# A helical minibinder and its variants against NrdR

Target, the transcriptional repressor NrdR: MRCPHCHKNGSRVVDSRPSEDGSFIRRRRECIHCGFRFTTFERYEETPLLVIKKDGTRQEFSRQKILNGIVRSAEKRPVSMERLTKIADKVEKQIRSIGESEVSSQIIGKFVMNELKGVDEIAYIRFASVYRQFKDVDAFMSELETMMKAEHKK

Starting binder, 63 residues: SRRKEIFKEFAKILMRMAKEMGYDTSSPLYKEVARVYEEVERDATEELMDEFRRLMREYIKTQ

Modelled complex:
């Protein structure tokens, strides 16, 4: 690595600290030629990820947009912000594990709904209604019947 | 109760969806669905839940 002060190659690591969440390593370096100290960050190369919307347009993947949709669906629900944030994190990991550079918004919505159903059924219902553009009222009627049947067995 | 709460939310969404998708809101069947929906919002008894489901299925079928 070329020194930012003297422009010669050669430095030694004098300190390494992982970030609190483990996403990068902060390294303090010292040039072996001039002794100038500088900081570097080591992290995974972030792979660009695009979301293919229903209309065929593409947007950059945004964990924050996913979280915002989850939070809106959980409005006035007894679910902590911490728990909602963990859903968004888990969904991002699932999406990135596919290994593709593009993912449909439909797949993202399916992952979110699967996680929400186990957390809060009302938030799940609200998310599903907003996320799925309804061509078919019957599909939601069928989901109601399924959920009411499950509650009856309890 | 949780069961009543879930049903109320589904019913609310179904009513909104029907209007947004252009379902006929002038028919006697819609008026009956809407009447039962108002009762469900007040107290979603099992009888009202069953009546709403039956009427809503019939309403969807006619669209």
């Amino acid at each position: 690595m070329r020194c930012p002060h003297c422009h010669k190659n050669g430095s030694r690591v004098v300190d390494s600290r992982p970030s609190e969440d483990g996403s990068f390593i902060r390294r303090r370096r010292e040039c072996i030629h001039c002794g100038f100290r500088f900081t570097t960050f080591e992290r995974y190369e972030e792979t660009p990820l695009l979301v293919i919307k229903k209309d065929g347009t593409r947007q950059e993947f945004s964990r924050q947009k996913i979280l915002n949709g989850i939070v809106r669906s959980a409005e006035k629900r007894p679910v902590s912000m911490e728990r909602l944030t963990k859903i968004a994190d888990k969904v991002e990991k699932q999406i990135r594990s596919i290994g593709e550079s593009e993912v449909s918004s439909q797949i993202i919505g399916k992952f979110v709904m699967n996680e929400l159903k186990g957390v809060d059924e009302i938030a799940y219902i609200r998310f599903a209604s907003v996320y799925r553009q309804f061509k078919d009222v019957d599909a939601f009627m069928s989901e109601l019947e399924t959920m009411m049947k499950a509650e009856h067995k309890k | 109760s949780r069961r009543k709460e879930i049903f109320k939310e589904f019913a609310k969404i179904l009513m909104r969806m029907a209007k947004e998708m252009g379902y006929d809101t002038s028919s006697p069947l819609y008026k009956e669905v809407a009447r039962v929906y108002e009762e469900v919002e007040r107290d979603a008894t099992e009888e009202l839940m069953d009546e709403f489901r039956r009427l809503m299925r019939e309403y969807i079928k006619t669209q």

The site was largely helical. Target residues I122, I125, V137, F140, M141, L144, M147 and M148 formed a nonpolar surface, bordered by charged residues including R77, E121, R126, D138, E145 and E151. The binder laid its first helix along this surface, while its third helix met the stretch from V137 to E145.

All structures and binding effects were computed rather than measured. Each variant was made from, and compared with, the baseline: the best design up to that point.

## R3V and L14Y

For the R3V/L14Y variant, binding was expected to be weaker than the starting design's. In the binder's first helix, R3 had hydrogen-bonded to the backbone of target M148, and L14 had rested against target F140 and M141. Valine's side chain cannot make that bond, and tyrosine adds bulk and a hydroxyl, but the variant could not be placed reliably, so the cause remained uncertain. Neither mutation was kept.

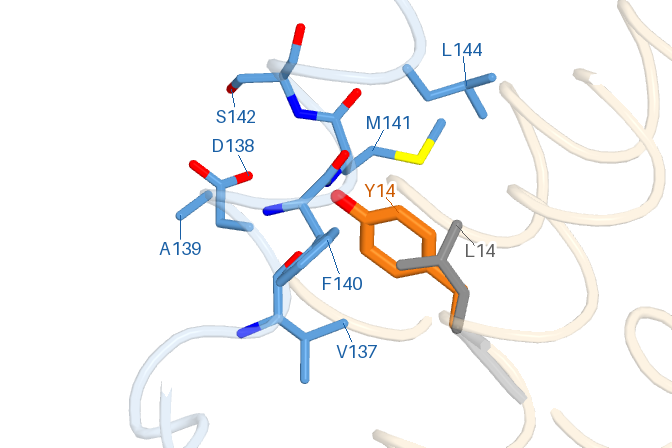
L14Y, laid onto the earlier pose, is shown by target V137, F140, M141 and L144, with the old side chain gray, the new one orange and target residues blue. The close-ups each come from a single predicted structure, whose polar contacts are dashed; the description keeps to bonds found in a majority of the models.

## R3K

In the R3K variant, the binder's predicted hold on the target was essentially unchanged. Lysine lost the backbone hydrogen bond but still lay against target M148 and reached E151, while binder R57 gained a salt bridge to target D138. These changes may have balanced out. The baseline retained R3.

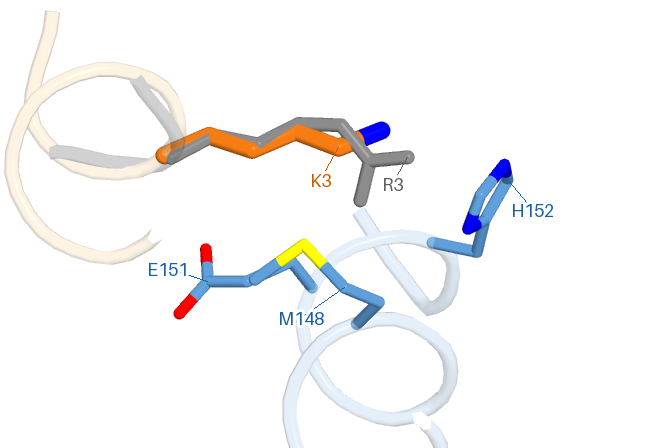
R3K is shown with target M148, E151 and H152.

## R2H and I13M

Together, R2H and I13M were predicted to be favorable. At binder position 2, salt bridges to target E121 and E151 gave way to a histidine hydrogen bond with E121. Farther along the first helix, M13 stayed against target S129 and exchanged I125 for F140, an aromatic partner well suited to methionine. Binder R53 also gained a salt bridge to target E145. This comparison could not separate the two mutations, and both entered the baseline.

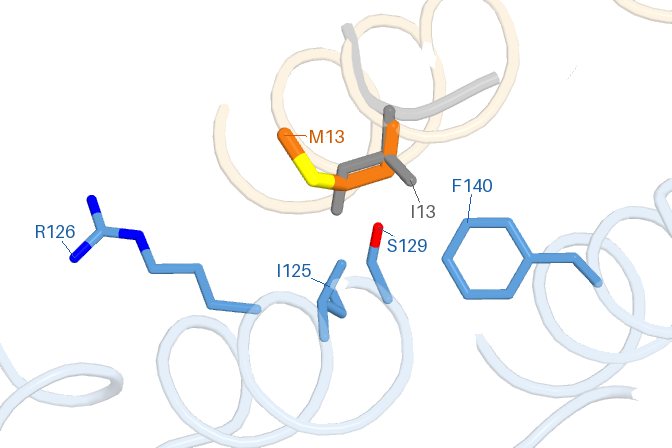
I13M is shown with target I125, R126, S129 and F140.

## R3K and F10V

The modelled complex bearing R3K and F10V was likely looser than the baseline's. Binder F10, midway along the first helix, had spanned target I125, F140, E143, L144 and M147; valine reached only I125 and L144. K3 again lacked the bond to target M148. Because R3K alone had been neutral, valine was the likelier cause. Both were set aside.

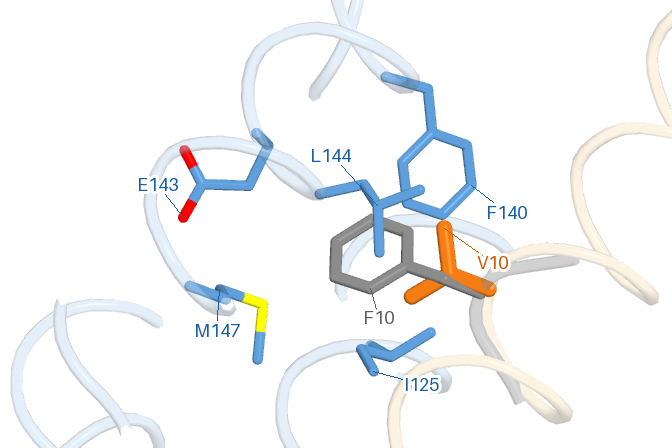
F10V is shown with target I125, F140, E143, L144 and M147.

## M13I

For the M13I variant, expected binding was on par with the baseline's. Isoleucine touched target I125, S129 and F140, while binder R53 lost its salt bridge to target E145. Either nonpolar side chain appeared to serve, which pointed to R2H as the source of the earlier gain. M13 stayed.

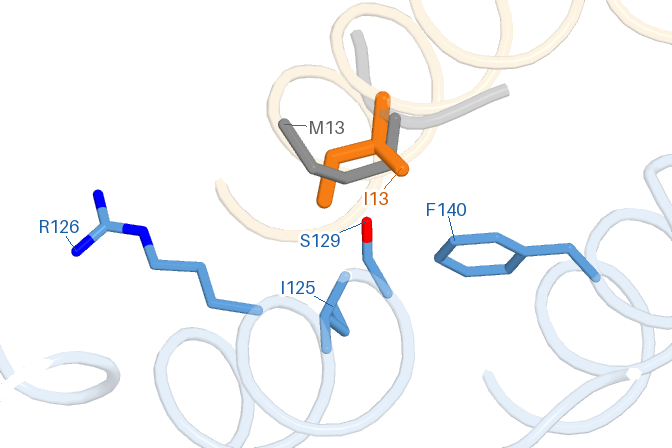
M13I is shown with target I125, R126, S129 and F140.

## R3E and F10E

With R3E and F10E, the binder's computed hold was weaker. E3 left target M148 and hydrogen-bonded to H152, and E10 retained only target L144 among the ring's former partners. A carboxylate on this nonpolar patch was plausibly costly, as was another near acidic target E151, though their shares were unresolved. The baseline stood.

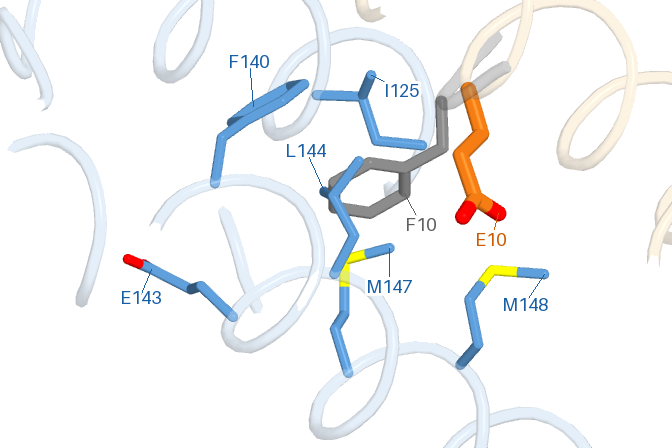
F10E is shown with target I125, F140, E143, L144, M147 and M148.

## I60W

I60W was predicted to be unfavorable. In the binder's third helix, I60 had fitted against target V137, D138 and M141, whereas tryptophan met only V137. Binder M17 and M21 lost contact with target D136, and new contacts arose around target L144, M147 and M148. The large ring may have shifted the binder's seating, and it was not adopted.

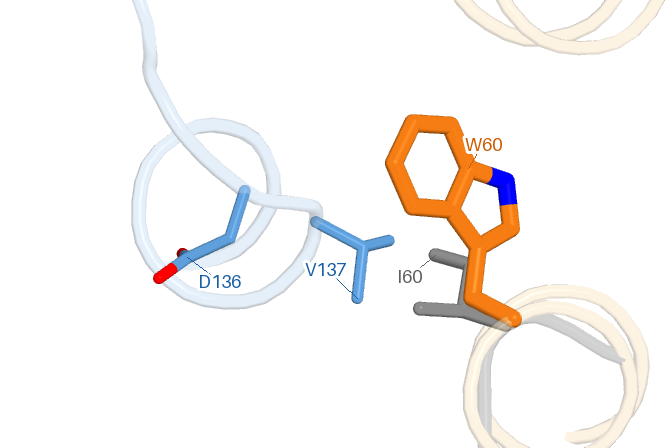
I60W is shown with target D136 and V137, the old binder laid onto the new pose.

## E20D

The modelled complex bearing E20D was likely no tighter or looser than the baseline's. Both acids, late in the binder's first helix, formed a salt bridge with target R132, so the shorter reach apparently sufficed. E20 remained.

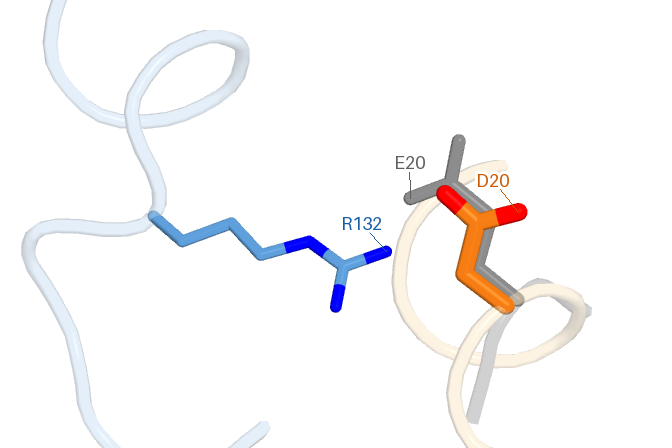
E20D is shown with target R132.

## F7L and E9Y

For the F7L/E9Y variant, binding was expected to be far weaker than the baseline's. In the first helix, binder F7 had covered target L144 and M148, while E9 had lain along target I122 and I125 and paired with R126. No dependable binding geometry emerged for the variant. Losing the charge at position 9, the ring at position 7, or both could have been responsible. Neither mutation was carried forward.

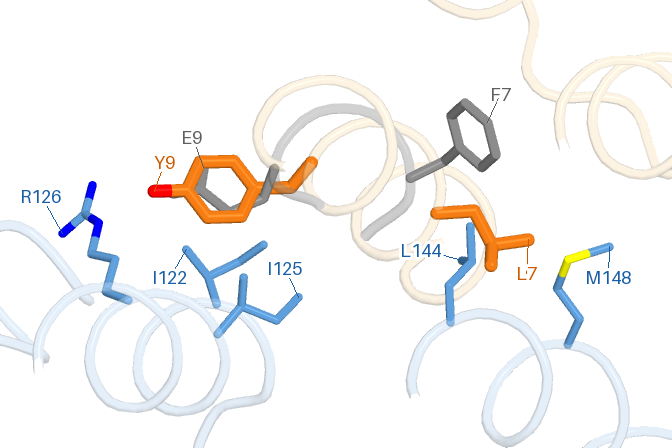
F7L and E9Y are shown with target I122, I125, R126, L144 and M148.

## I6L

In the I6L variant, the binder's predicted hold was stronger. This first-helix isoleucine had touched target E121, I125 and E151. Leucine gave up E151 but added I122, M147 and M148. Branching farther from the backbone probably let it fit the nonpolar surface better, and leucine also favors helices. I6L joined the baseline.

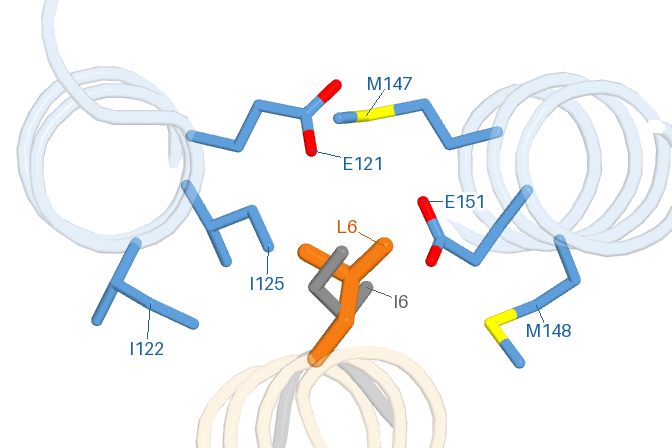
I6L is shown with target E121, I122, I125, M147, M148 and E151.

## F10G

F10G was computed to be favorable. Where the binder's phenylalanine had made broad contact, glycine only grazed target I125, F140 and L144. Binder L6 also lost target I122 and I125, and F7 lost target L144, although binder R53 gained contact with target E145. The contacts did not explain the improvement, particularly since the earlier valine variant, also smaller here, had fared worse. G10 was carried forward.

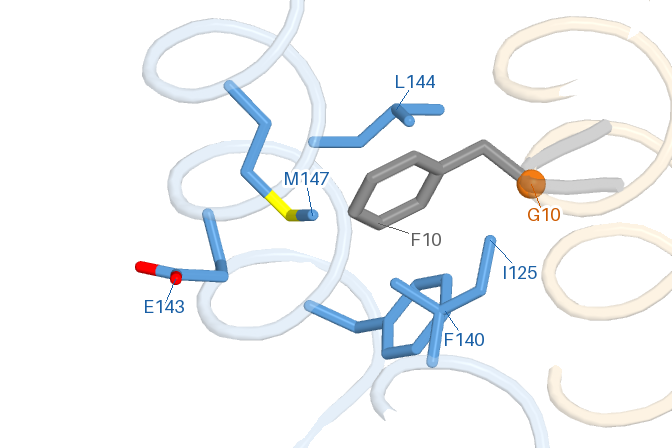
F10G is shown with target I125, F140, E143, L144 and M147.

## E5V

The modelled complex bearing E5V was likely as tight as the baseline's. Valine preserved the first helix's contact with target I122 but forfeited the salt bridge to R77 in a target loop, suggesting that this ion pair contributed little on balance. The baseline kept E5.

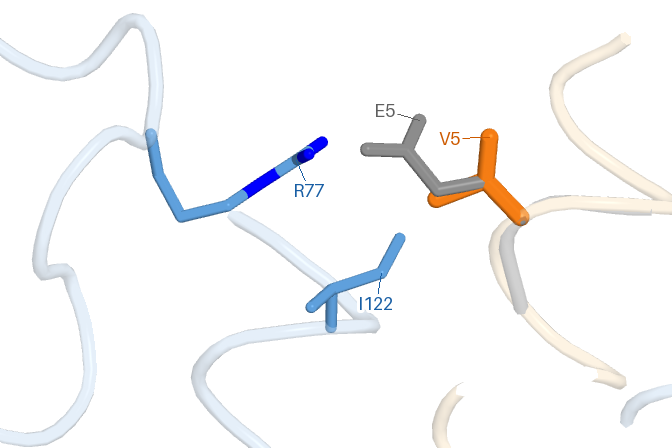
E5V is shown with target R77 and I122.

## G10Q and I60P

For the G10Q/I60P variant, expected binding fell far below the baseline's. Binder Q10 touched only target L144, and P60 made no lasting contact where isoleucine had met target V137, D138 and M141. Binder R3 also lost its bond to target M148. Proline may have disturbed the third helix, and glutamine may have suited the nonpolar patch poorly, but neither was tested alone. Both were dropped.

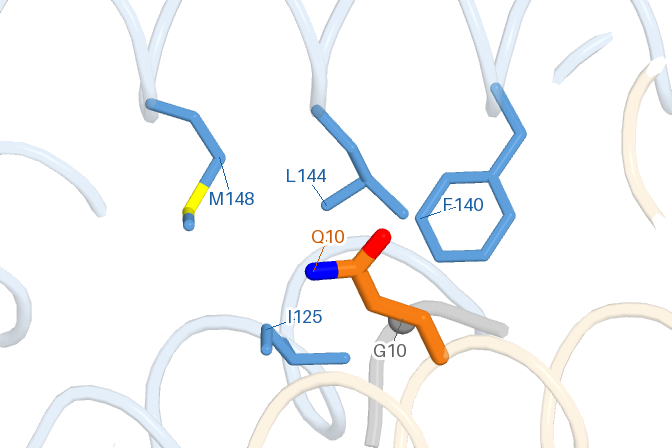
G10Q is shown with target I125, F140, L144 and M148.

## R3Y

In the R3Y variant, the binder's computed hold was about the same. Tyrosine lay against target M148, E151 and H152, as arginine had, without the backbone hydrogen bond. Neither that bond nor a positive charge seemed essential. R3 stayed.

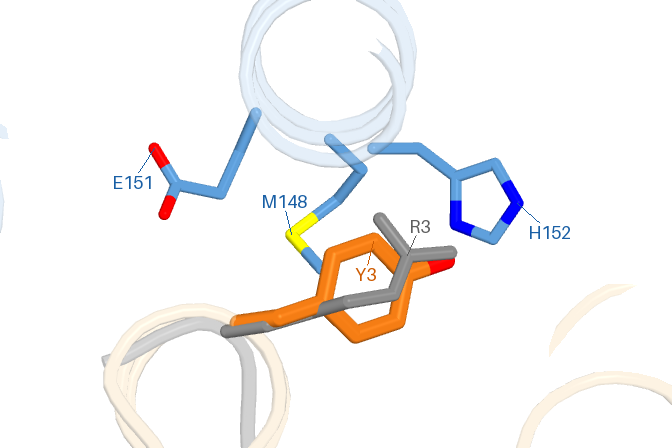
R3Y is shown with target M148, E151 and H152.

## R53S

R53S had no appreciable predicted effect. The binder's third-helix arginine had leaned on target M141 and E145, whereas serine merely brushed M141. Those contacts appeared dispensable, and the baseline was left as it was.

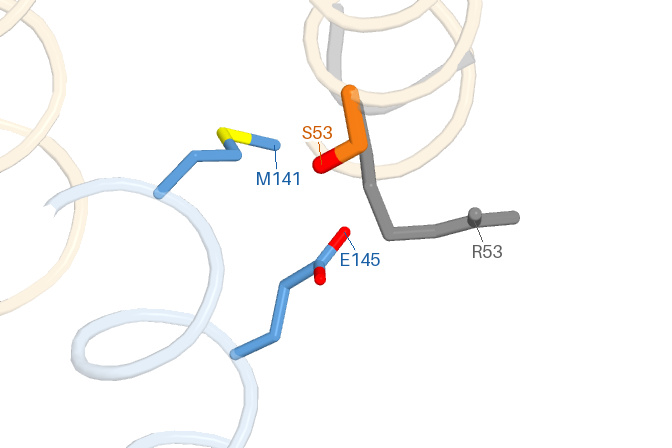
R53S is shown with target M141 and E145.

## H2R and M21E

The modelled complex bearing H2R and M21E was likely no different in strength from the baseline's. Binder position 2 traded target E121 and E151 for H152. Binder E21 kept methionine's contact with target D136 and added a hydrogen bond to the backbone of V137. A gain at one position could have masked a loss at the other, or both could have been neutral. Neither mutation was retained.

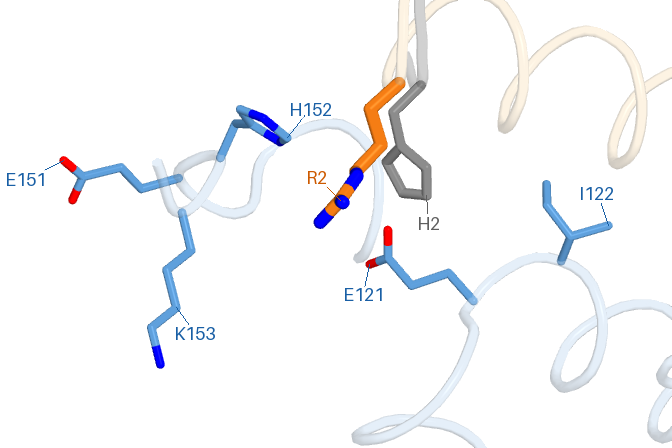
H2R is shown with target E121, I122, E151, H152 and K153.

## R3K alongside L6 and G10

For R3K on this baseline, expected binding was again comparable. Lysine maintained contact with target M148 and E151 but lost H152 and the backbone bond, while binder L6 regained target I125. As before, the two basic residues seemed interchangeable, and R3 remained.

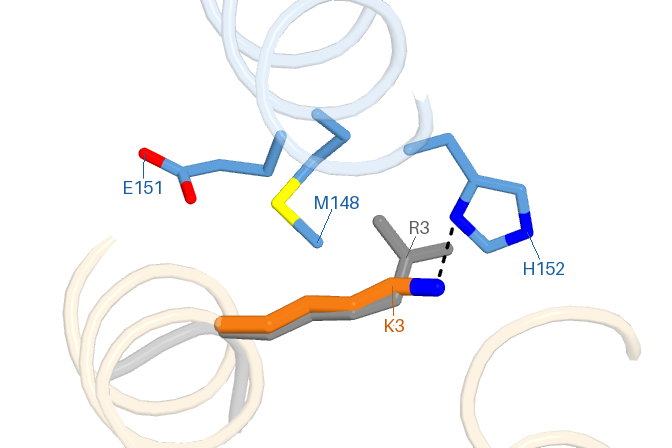
R3K is shown beside target M148, E151 and H152.

## The design bearing R2H, I6L, F10G and I13M

The best design overall, predicted to bind far better than the start and with a confidently modelled interface, was: SHRKELFKEGAKMLMRMAKEMGYDTSSPLYKEVARVYEEVERDATEELMDEFRRLMREYIKTQ

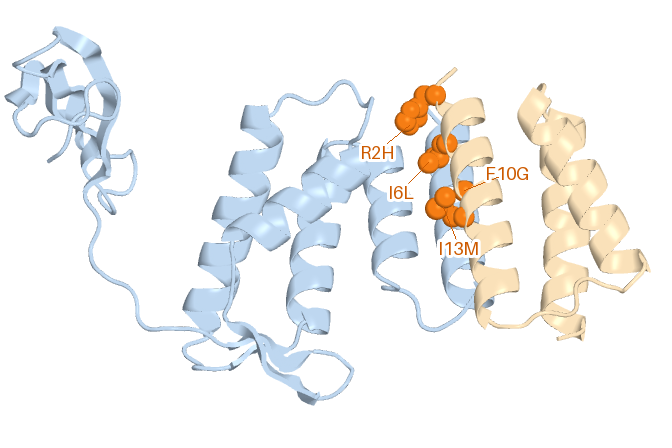
The whole final complex is shown with the target pale blue, the binder pale orange and side chains that differ from the start as orange spheres.

## What NrdR asked of a binder

The predictions favored nonpolar side chains along the binder's first helix: leucine rather than isoleucine at position 6, against target M147 and M148, and methionine or isoleucine at 13, against target S129 and F140. Binder F7, L14 and M17 completed that face, and acidic E9 paired with target R126, though none of these was varied alone. On the third helix, they favored isoleucine at 60, seated against target V137 and M141.

Glycine was preferred to phenylalanine at binder position 10, for reasons the contacts left open, and histidine was tentatively preferred at 2, beside target E121. Binder positions 3, 5, 20 and 53 each tolerated a substitution, so a visible salt bridge or hydrogen bond did not by itself mark a residue as important.

The predictions argued against tryptophan at binder position 60. On the evidence of paired mutations only, they also discouraged valine or glutamate at 3 or 10 and tyrosine at 14, and most strongly the combinations F7L with E9Y and G10Q with I60P.